# A nanobody on the helical face of a DUF3144 protein

The nanobody covered a largely helical surface of a DUF3144 domain-containing protein from Asticcacaulis. One helix offered a histidine, several glutamates and a hydrophobic patch, while a stretch near the C-terminus added tyrosines and more glutamates. All structures and outcomes described here were computed, and none was tested experimentally.

Target sequence: MAELTDHRFNELMIEHIELANGHLKEANAGQAGAALMHAAARFNAFVSSTQFVGGRVMLQSKDAHIDHYVNLYRQYLEGHYEEYAQNFAEYGRPNLGIPK

Starting nanobody: QVQLVESGGGVVQAGGSLRLSCAASGSGFRLKDMAWYRQAPGNVRRLVAAISSSGSTTNYEDSVRGRFTISRDNAENTVSLQMNSLKPEDTAIYYCNVHYTEKGSPNLKRSWGQGTQVTVSS

Predicted structure:
């Protein structure tokens, strides 16, 4: 299967964000983010499982596969975190309620 | 929300040219990637061309490469598609697609135009 273009990949990403934003009608931002992260972990474990012929060999590779997903998430989060910081005034602070 | 207005569609003879344009309007937004899609009768909507926020990277469907050119004007918040050497197979509704960020709710968002018809007669 051909690799997605950056634009098509971003379309997929935005669809997930839209779903998470919809959850803000009933949950706070932390809860919506946690649900999204949990779903990603579940799906990533599925993707890893497709690369093995059995559970024993899958367990032998556990640390490598977990490290791969954690490093990838770190890279994504670092980029987005820096973007929010660098554009802080323009993006504005969402009014998600009264902080402590 | 970003509003999109497409223009430039119409009926043209095979071998002819058209230029589609899409202007984004609204308040407190910054455009990111922009793209043109098309949907022929009975088919799914397919990517035709995409252009990055800076304009430095473009992608094209194989069937239009060399004939179509996507460009953007960040000062006017517009994306254009120059379509040359048009063929009857290019007949479709063409849709503008933009990704953007918005002040006060900085999640990455998208918007679609209502579409503009391009008909290429033989």
């Amino acid at each position: 299967m051909a690799e997605l273009t950056d634009h098509r990949f971003n379309e997929l990403m935005i669809e997930h964000i839209e779903l998470a934003n919809g959850h803000l009608k009933e949950a706070n931002a932390g809860q919506a983010g946690a649900a999204l992260m949990h779903a990603a972990a579940r799906f990533n474990a599925f993707v890893s499982s497709t690369q093995f012929v059995g559970g024993r060999v899958m367990l032998q590779s556990k640390d490598a596969h977990i490290d791969h997903y954690v490093n990838l998430y770190r890279q994504y989060l670092e980029g987005h975190y820096e973007e929010y910081a660098q554009n802080f005034a323009e993006y504005g602070r969402p009014n998600l309620g009264i902080p402590k | 929300q970003v509003q999109l207005v497409e223009s430039g569609g119409g009926v043209v003879q095979a071998g002819g040219s058209l230029r589609l344009s899409c202007a984004a309007s609204g308040s407190g937004f910054r455009l990111k990637d922009m793209a043109w899609y098309r949907q022929a009768p009975g088919n799914v909507r397919r990517l035709v061309a995409a252009i990055s926020s800076s304009g430095s990277t473009t992608n094209y469907e194989d069937s239009v490469r060399g004939r179509f050119t996507i460009s953007r004007d960040n000062a006017e918040n517009t994306v254009s598609l120059q379509m040359n050497s048009l063929k009857p197979e290019d007949t479709a509704i063409y849709y503008c697609n933009v990704h953007y960020t918005e002040k006060g709710s900085p999640n990455l968002k998208r918007s679609w135009g209502q579409g503009t018809q391009v008909t290429v007669s033989s």

Residues are numbered sequentially along each chain, without an antibody numbering scheme. Every change was made in the binder, on the best design so far.

## 1. Lys32Tyr

Lys32 in CDR1 formed a salt bridge with target Glu83. Predicted binding after Lys32Tyr was worse than that of the starting design. No reliable pose emerged, but losing the charge that complemented Glu83 was a plausible cause.

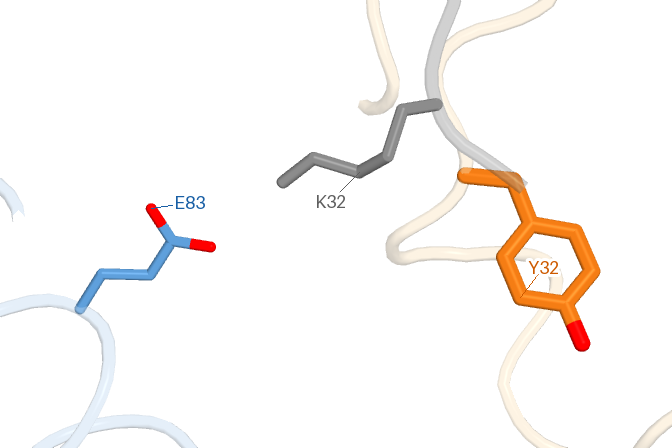
Lys32Tyr beside target Glu83, with the old side chain gray, the new one orange and the target blue. Throughout, dashed lines are the polar contacts of just the one model drawn; the text counts only contacts that most of the models share.

## 2. Gly104Leu + Arg110Lys

In CDR3, Gly104 shared a backbone hydrogen bond with target Tyr91, and Arg110 formed salt bridges with target Glu11, Glu15 and Glu18. Once both changes were introduced, the predicted interaction weakened sharply. The binder could not be placed with confidence. Leucine may have strained the loop, or lysine may have spanned the glutamates less well than arginine.

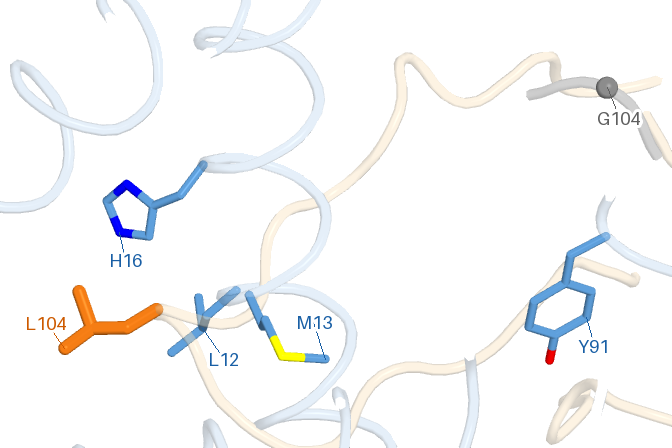
Gly104Leu, overlaid on the earlier pose, with target Leu12, Met13, His16 and Tyr91.

## 3. Asp33Gly + Thr101Ile + Asn107Gly + Leu108Met

Asp33 in CDR1 hydrogen-bonded to target Asn10. In CDR3, Thr101 grazed target Tyr91, Asn107 lay against target Ile17 and bonded to Asn21, and Leu108 rested on target Ile14. Predicted binding moved upward, and all four changes were kept.

Ile101 now packed against Tyr91, the Gly107 backbone bonded to target Tyr84, and Met108 stayed on Ile14, while Gly33 gave up the Asn10 bond. Elsewhere, binder His99 gained a hydrogen bond to target His7, and binder Tyr37 lost its bonds to His7 and Arg8. A better-seated CDR3 probably outweighed the losses, though no single change could be credited.

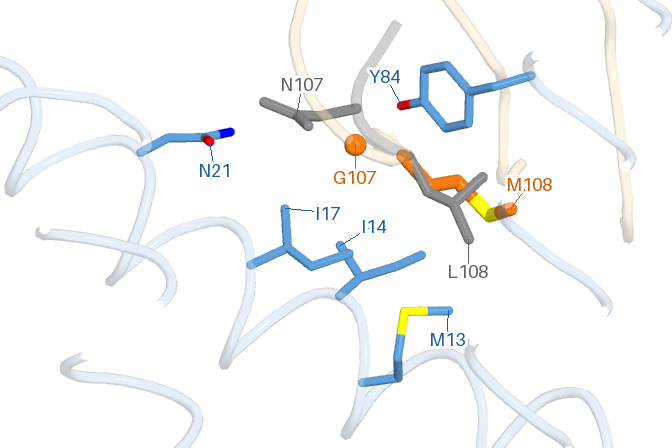
Asn107Gly + Leu108Met with target Met13, Ile14, Ile17, Asn21 and Tyr84.

## 4. Ala35Leu + Gly104Ser

Ala35 in CDR1 sat against target His7, and Gly104 held the backbone of target Tyr91. The predicted advantage went to the best design so far, by a wide margin. The variant's pose was uncertain, and either larger side chain might have caused crowding.

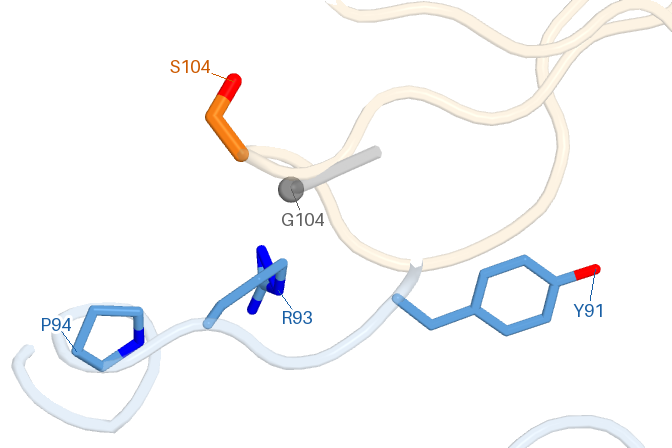
Gly104Ser with target Tyr91, Arg93 and Pro94.

## 5. Arg30Met + Asn59Val + Ile101Lys + Gly104Ile

Arg30 in CDR1 bonded to target Asn87 and paired with Glu90. Asn59 in CDR2 touched target Thr5, while Ile101 and Gly104 engaged target Tyr91. In this variant, predicted recognition was much poorer. Without a dependable pose, the lost salt bridge could not be weighed against disruption around Tyr91.

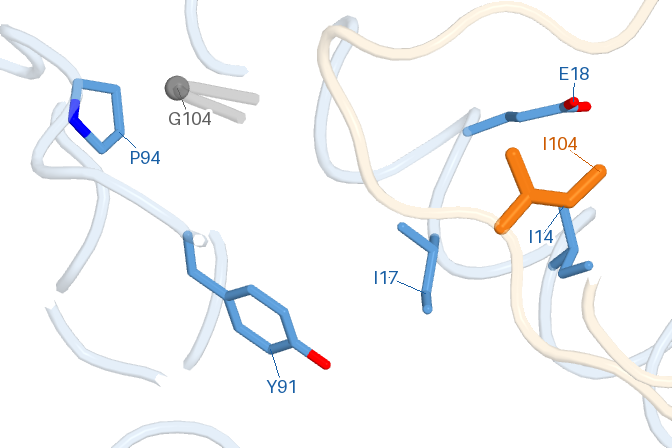
Gly104Ile, overlaid on the earlier pose, with target Ile14, Ile17, Glu18, Tyr91 and Pro94.

## 6. Arg30Lys

This change replaced the arginine that engaged target Asn87 and Glu90. With lysine engineered in, the binder was predicted to be an essentially unchanged partner, and the change was not kept. Lys30 only brushed those residues and target Tyr91, suggesting that arginine's specific bonds were dispensable, at least while a positive charge remained.

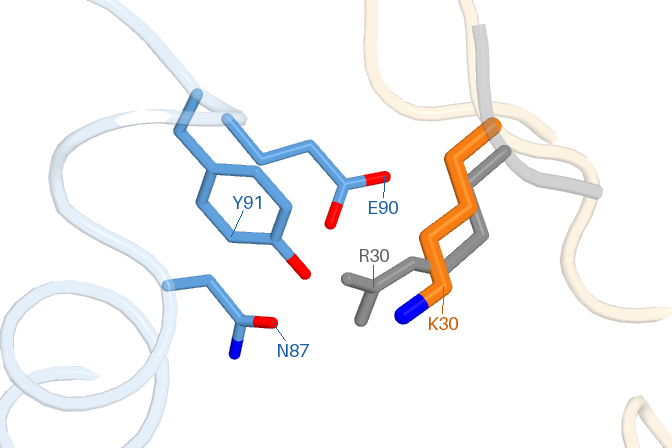
Arg30Lys with target Asn87, Glu90 and Tyr91.

## 7. Pro106Tyr

Pro106 in CDR3 rested against target Asn21. Predicted binding after Pro106Tyr was better than that of the best design so far, and the change was carried forward. Tyr106 packed against target Leu24, Ala29 and Pro94, and its backbone hydrogen-bonded to Asn21. The ring probably covered a hydrophobic patch beyond proline's reach, while removing proline also freed a backbone NH.

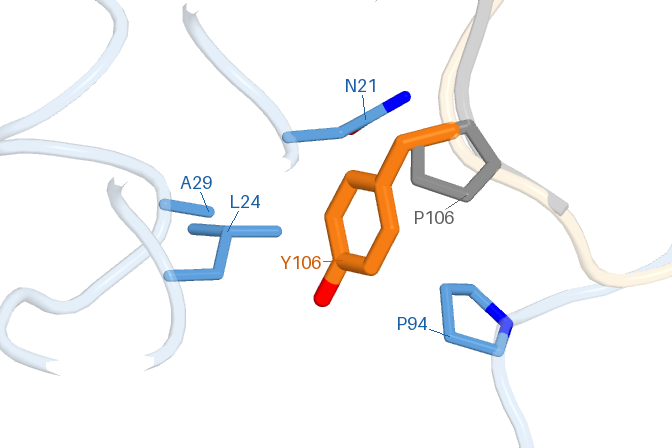
Pro106Tyr with target Asn21, Leu24, Ala29 and Pro94.

## 8. Gly107Ser + Lys109Arg

The Gly107 backbone bonded to target Tyr84, and nearby Lys109 skimmed target Ile14. Once the pair was introduced, the modelled interaction weakened greatly. Ser107 bonded to target Asn21, while Arg109 made only glancing contacts. Binder Tyr106 switched its backbone bond from Asn21 to Tyr84 and left target Ala29, so the loop had probably shifted into a poorer fit.

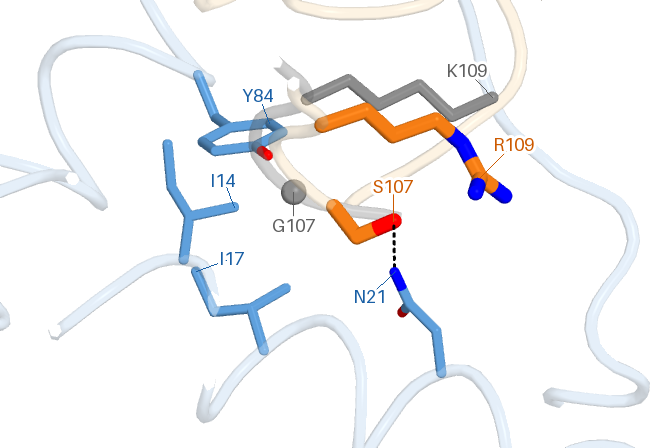
Gly107Ser + Lys109Arg with target Ile14, Ile17, Asn21 and Tyr84.

## 9. Ser53Ala

Ser53 in CDR2 had no lasting contact with the target. Predicted binding moved neither clearly up nor down, and serine stayed. Alanine found no partner either, as expected of a position outside the interface.

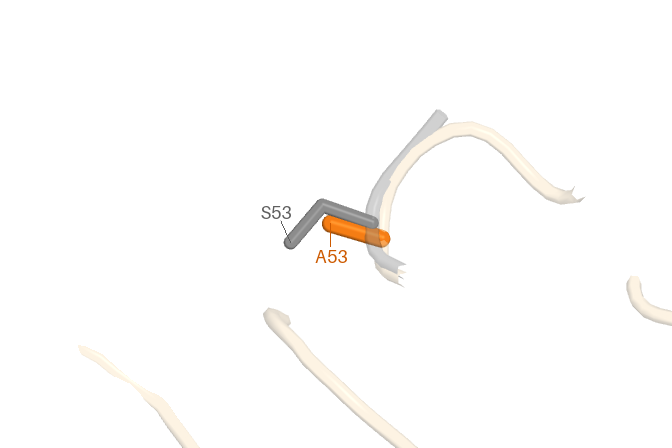
Ser53Ala, with no target residue close enough to draw.

## 10. Ser53Ala + Lys103Arg

Ser53 remained clear of the target, whereas Lys103 in CDR3 lay along target Glu90, Tyr91 and Gly92. Against the best design so far, the predicted advantage went to the variant, and both changes were kept. Arg103 hydrogen-bonded to the backbone of target Ala89 and Glu90 while still touching Gly92. Since Ser53Ala alone had been neutral, the gain probably came from arginine, whose guanidinium can reach several carbonyls at once.

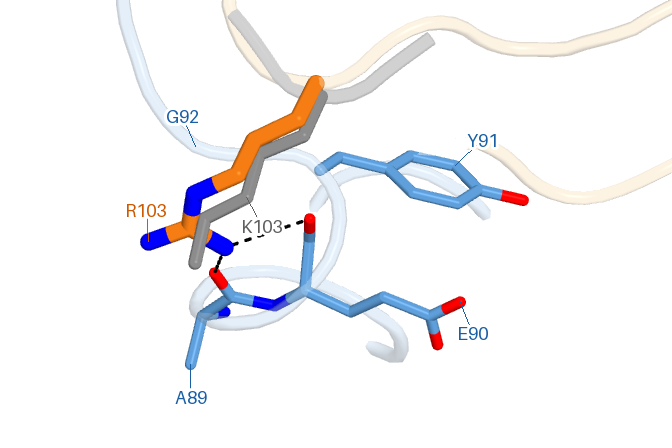
Lys103Arg with target Ala89, Glu90, Tyr91 and Gly92.

## 11. Lys32Arg + Gly33Leu + Tyr106Trp + Arg110Lys

Lys32 and Arg110 paired with target glutamates, Gly33 grazed target His7, and Tyr106 covered target Leu24, Ala29 and Pro94. Computed recognition by this variant was far poorer. No trustworthy pose was available to explain it, but preserving charge and aromatic character did not suffice in this combination.

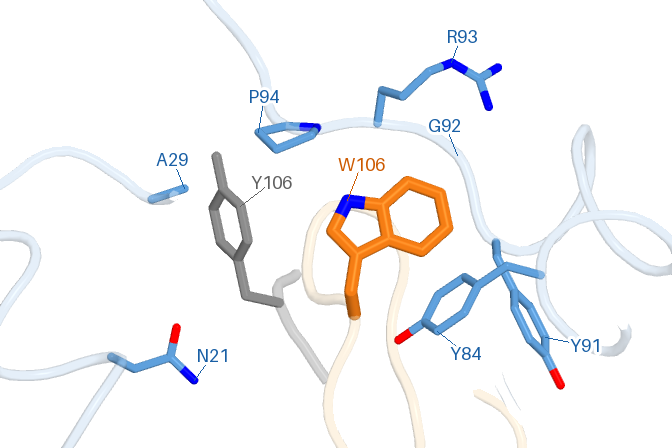
Tyr106Trp, overlaid on the earlier pose, with target residues including Asn21, Ala29, Tyr84 and Pro94.

## 12. Met34Ser + Gly104His

Met34 in CDR1 scarcely reached target His7, and Gly104 bonded to target Tyr91. With both changes built in, the nanobody was expected to be a looser partner. Yet His104 kept that bond, added others to the backbone of target Arg93 and Asn95, and touched Gly92. The contacts did not explain the decline; removing Met34 may have loosened the nanobody's own core.

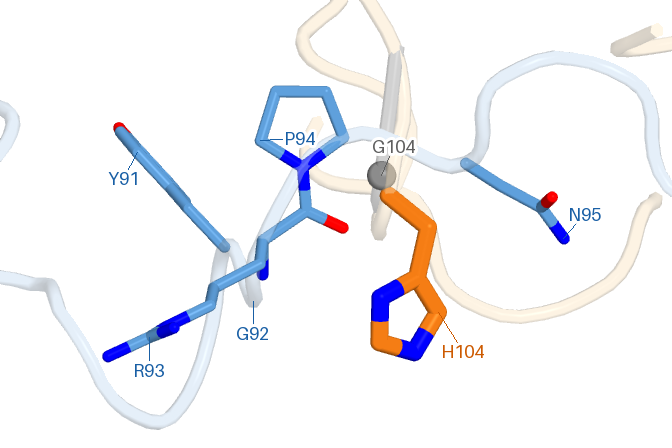
Gly104His with target Tyr91, Gly92, Arg93, Pro94 and Asn95.

## 13. Ala35Gln

The methyl group of Ala35 met target His7. Predicted binding after Ala35Gln was far worse than that of the best design so far. Gln35 still touched His7, but binder Asn97 lost its hydrogen bond to that histidine, and binder Leu47 and Asn59 left target Arg8 and Thr5, respectively. The longer side chain apparently disturbed a close fit.

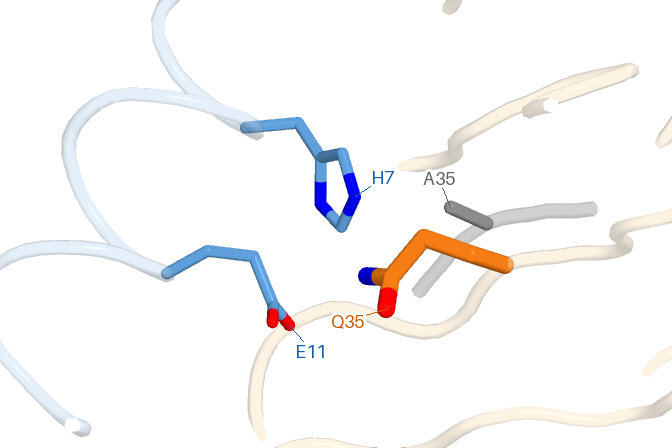
Ala35Gln with target His7 and Glu11.

## 14. Met34Gly + Asn59Asp

Met34 lay at the fringe of target His7, and Asn59 rested on target Thr5. Once both were replaced, the predicted interaction weakened. The contacts were unchanged and offered no explanation. Glycine may have removed internal support, or aspartate may have been repelled by nearby target Asp6.

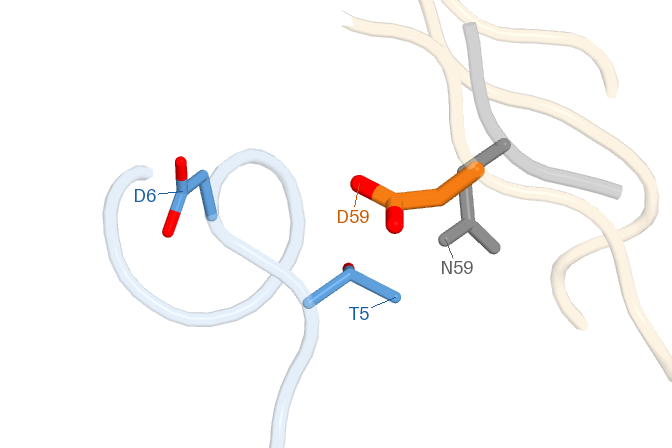
Asn59Asp with target Thr5 and Asp6.

## 15. Ile101Ala

Ile101 leaned on target Tyr91. Predicted binding moved steeply downward. Alanine still reached Tyr91, but binder Tyr106 lost contact with target Pro94. Isoleucine's bulk probably both buried the target tyrosine and braced CDR3.

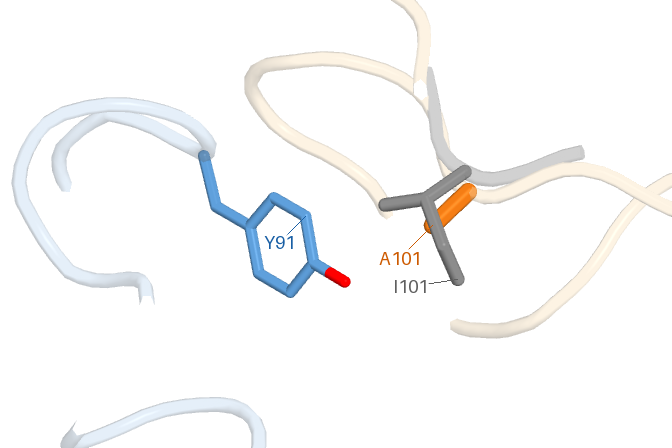
Ile101Ala with target Tyr91.

## 16. Arg30Leu + Asn59His + Gly104Pro + Arg110Lys

Arg30 engaged target Asn87, Glu90 and Tyr91, and Asn59 touched target Thr5. Gly104 bonded to Tyr91, and Arg110 bridged the target's glutamate cluster. The predicted comparison strongly favored the best design so far. The variant's placement was unresolved. Proline, rigid and lacking a backbone NH, was one possible cause among several.

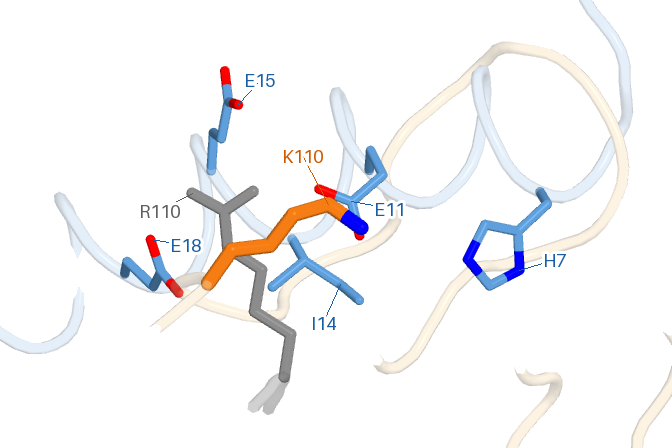
Arg110Lys, overlaid on the earlier pose, with target His7, Glu11, Ile14, Glu15 and Glu18.

## 17. His99Leu + Met108Tyr

His99 in CDR3 hydrogen-bonded to target His7 and Glu11 and touched Asn10 and Ile14. Met108 covered target Met13 and Ile14. In this variant, predicted recognition was poorer. Both replacements kept their packing partners, but Leu99 could not supply the hydrogen bonds. Binder Arg110 also lost target Glu18 and approached the like-charged target Arg8, suggesting damage to the polar network.

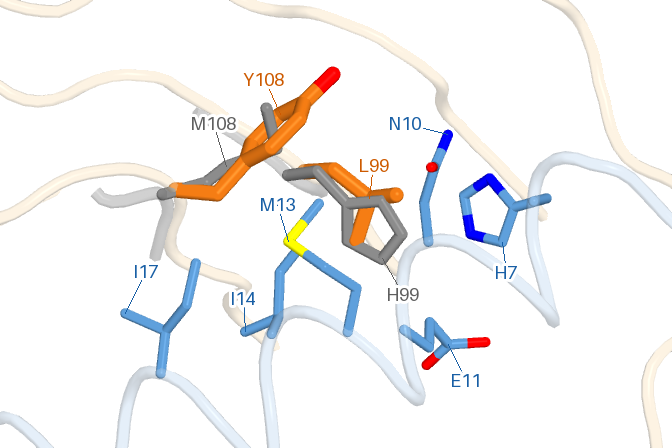
His99Leu + Met108Tyr with target His7, Asn10, Glu11, Met13, Ile14 and Ile17.

## 18. Arg30Thr + Ala35Gly + Asn59Asp + Ile101Phe

Arg30 engaged target Asn87, Glu90 and Tyr91, while Ala35, Asn59 and Ile101 met target His7, Thr5 and Tyr91, respectively. With these changes, the binder was predicted to be a much looser partner. Thr30 made only a hydrogen bond to Glu90, and Gly35 hardly reached His7. Asp59 stayed on Thr5, and Phe101 touched target Glu83 as well as Tyr91. The lost salt bridge and methyl contact may both have contributed.

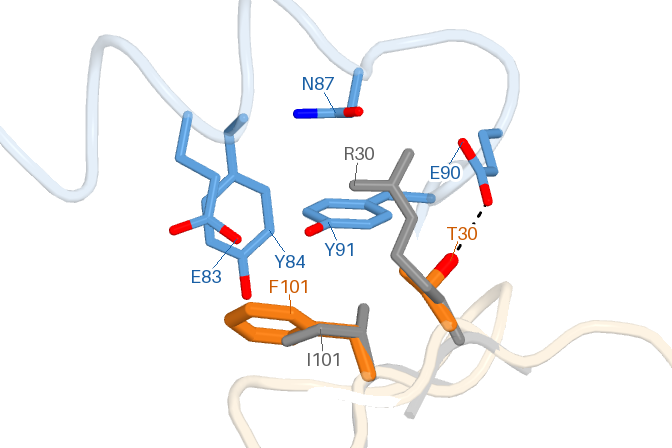
Arg30Thr + Ile101Phe with target Glu83, Tyr84, Asn87, Glu90 and Tyr91.

## What the target asked of a binder

Variant 10 was the best design overall, carrying Asp33Gly + Ser53Ala + Thr101Ile + Lys103Arg + Pro106Tyr + Asn107Gly + Leu108Met. Its predicted binding was far better than that of the starting design, and its interface was modelled with confidence.

Final nanobody: QVQLVESGGGVVQAGGSLRLSCAASGSGFRLKGMAWYRQAPGNVRRLVAAISASGSTTNYEDSVRGRFTISRDNAENTVSLQMNSLKPEDTAIYYCNVHYIERGSYGMKRSWGQGTQVTVSS

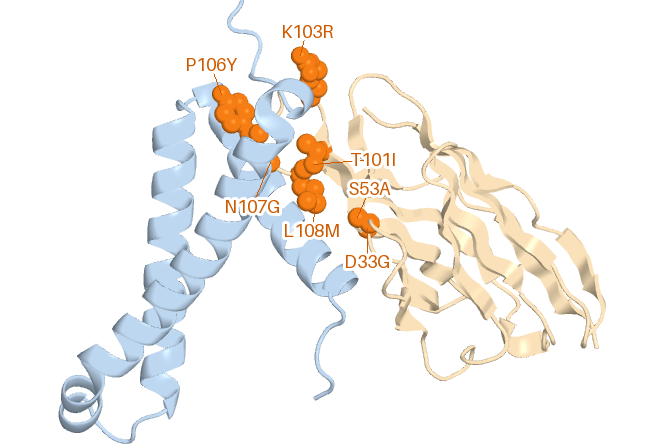
The final complex, with the target pale blue, the binder pale orange and the changed side chains as orange spheres.

The predictions favored a CDR3 that joined the two parts of the site. It used a bulky hydrophobic Ile101 on target Tyr91, Arg103 against the target backbone, and Tyr106 over target Leu24, Ala29 and Pro94. Along the first helix, binder Asn97 and His99 bonded to target His7 and Glu11, with the small binder Ala35 fitted beside His7. Binder Met108 covered target Met13 and Ile14. Positive side chains at binder positions 30, 32 and 110 matched the glutamates, with lysine tolerated at 30.

On the binder, the predictions argued most directly against tyrosine at 32, glutamine at 35 and alanine at 101. They also favored keeping Met34, Asn59, His99, Gly104, Gly107 and Arg110, although these were only ever replaced alongside other changes.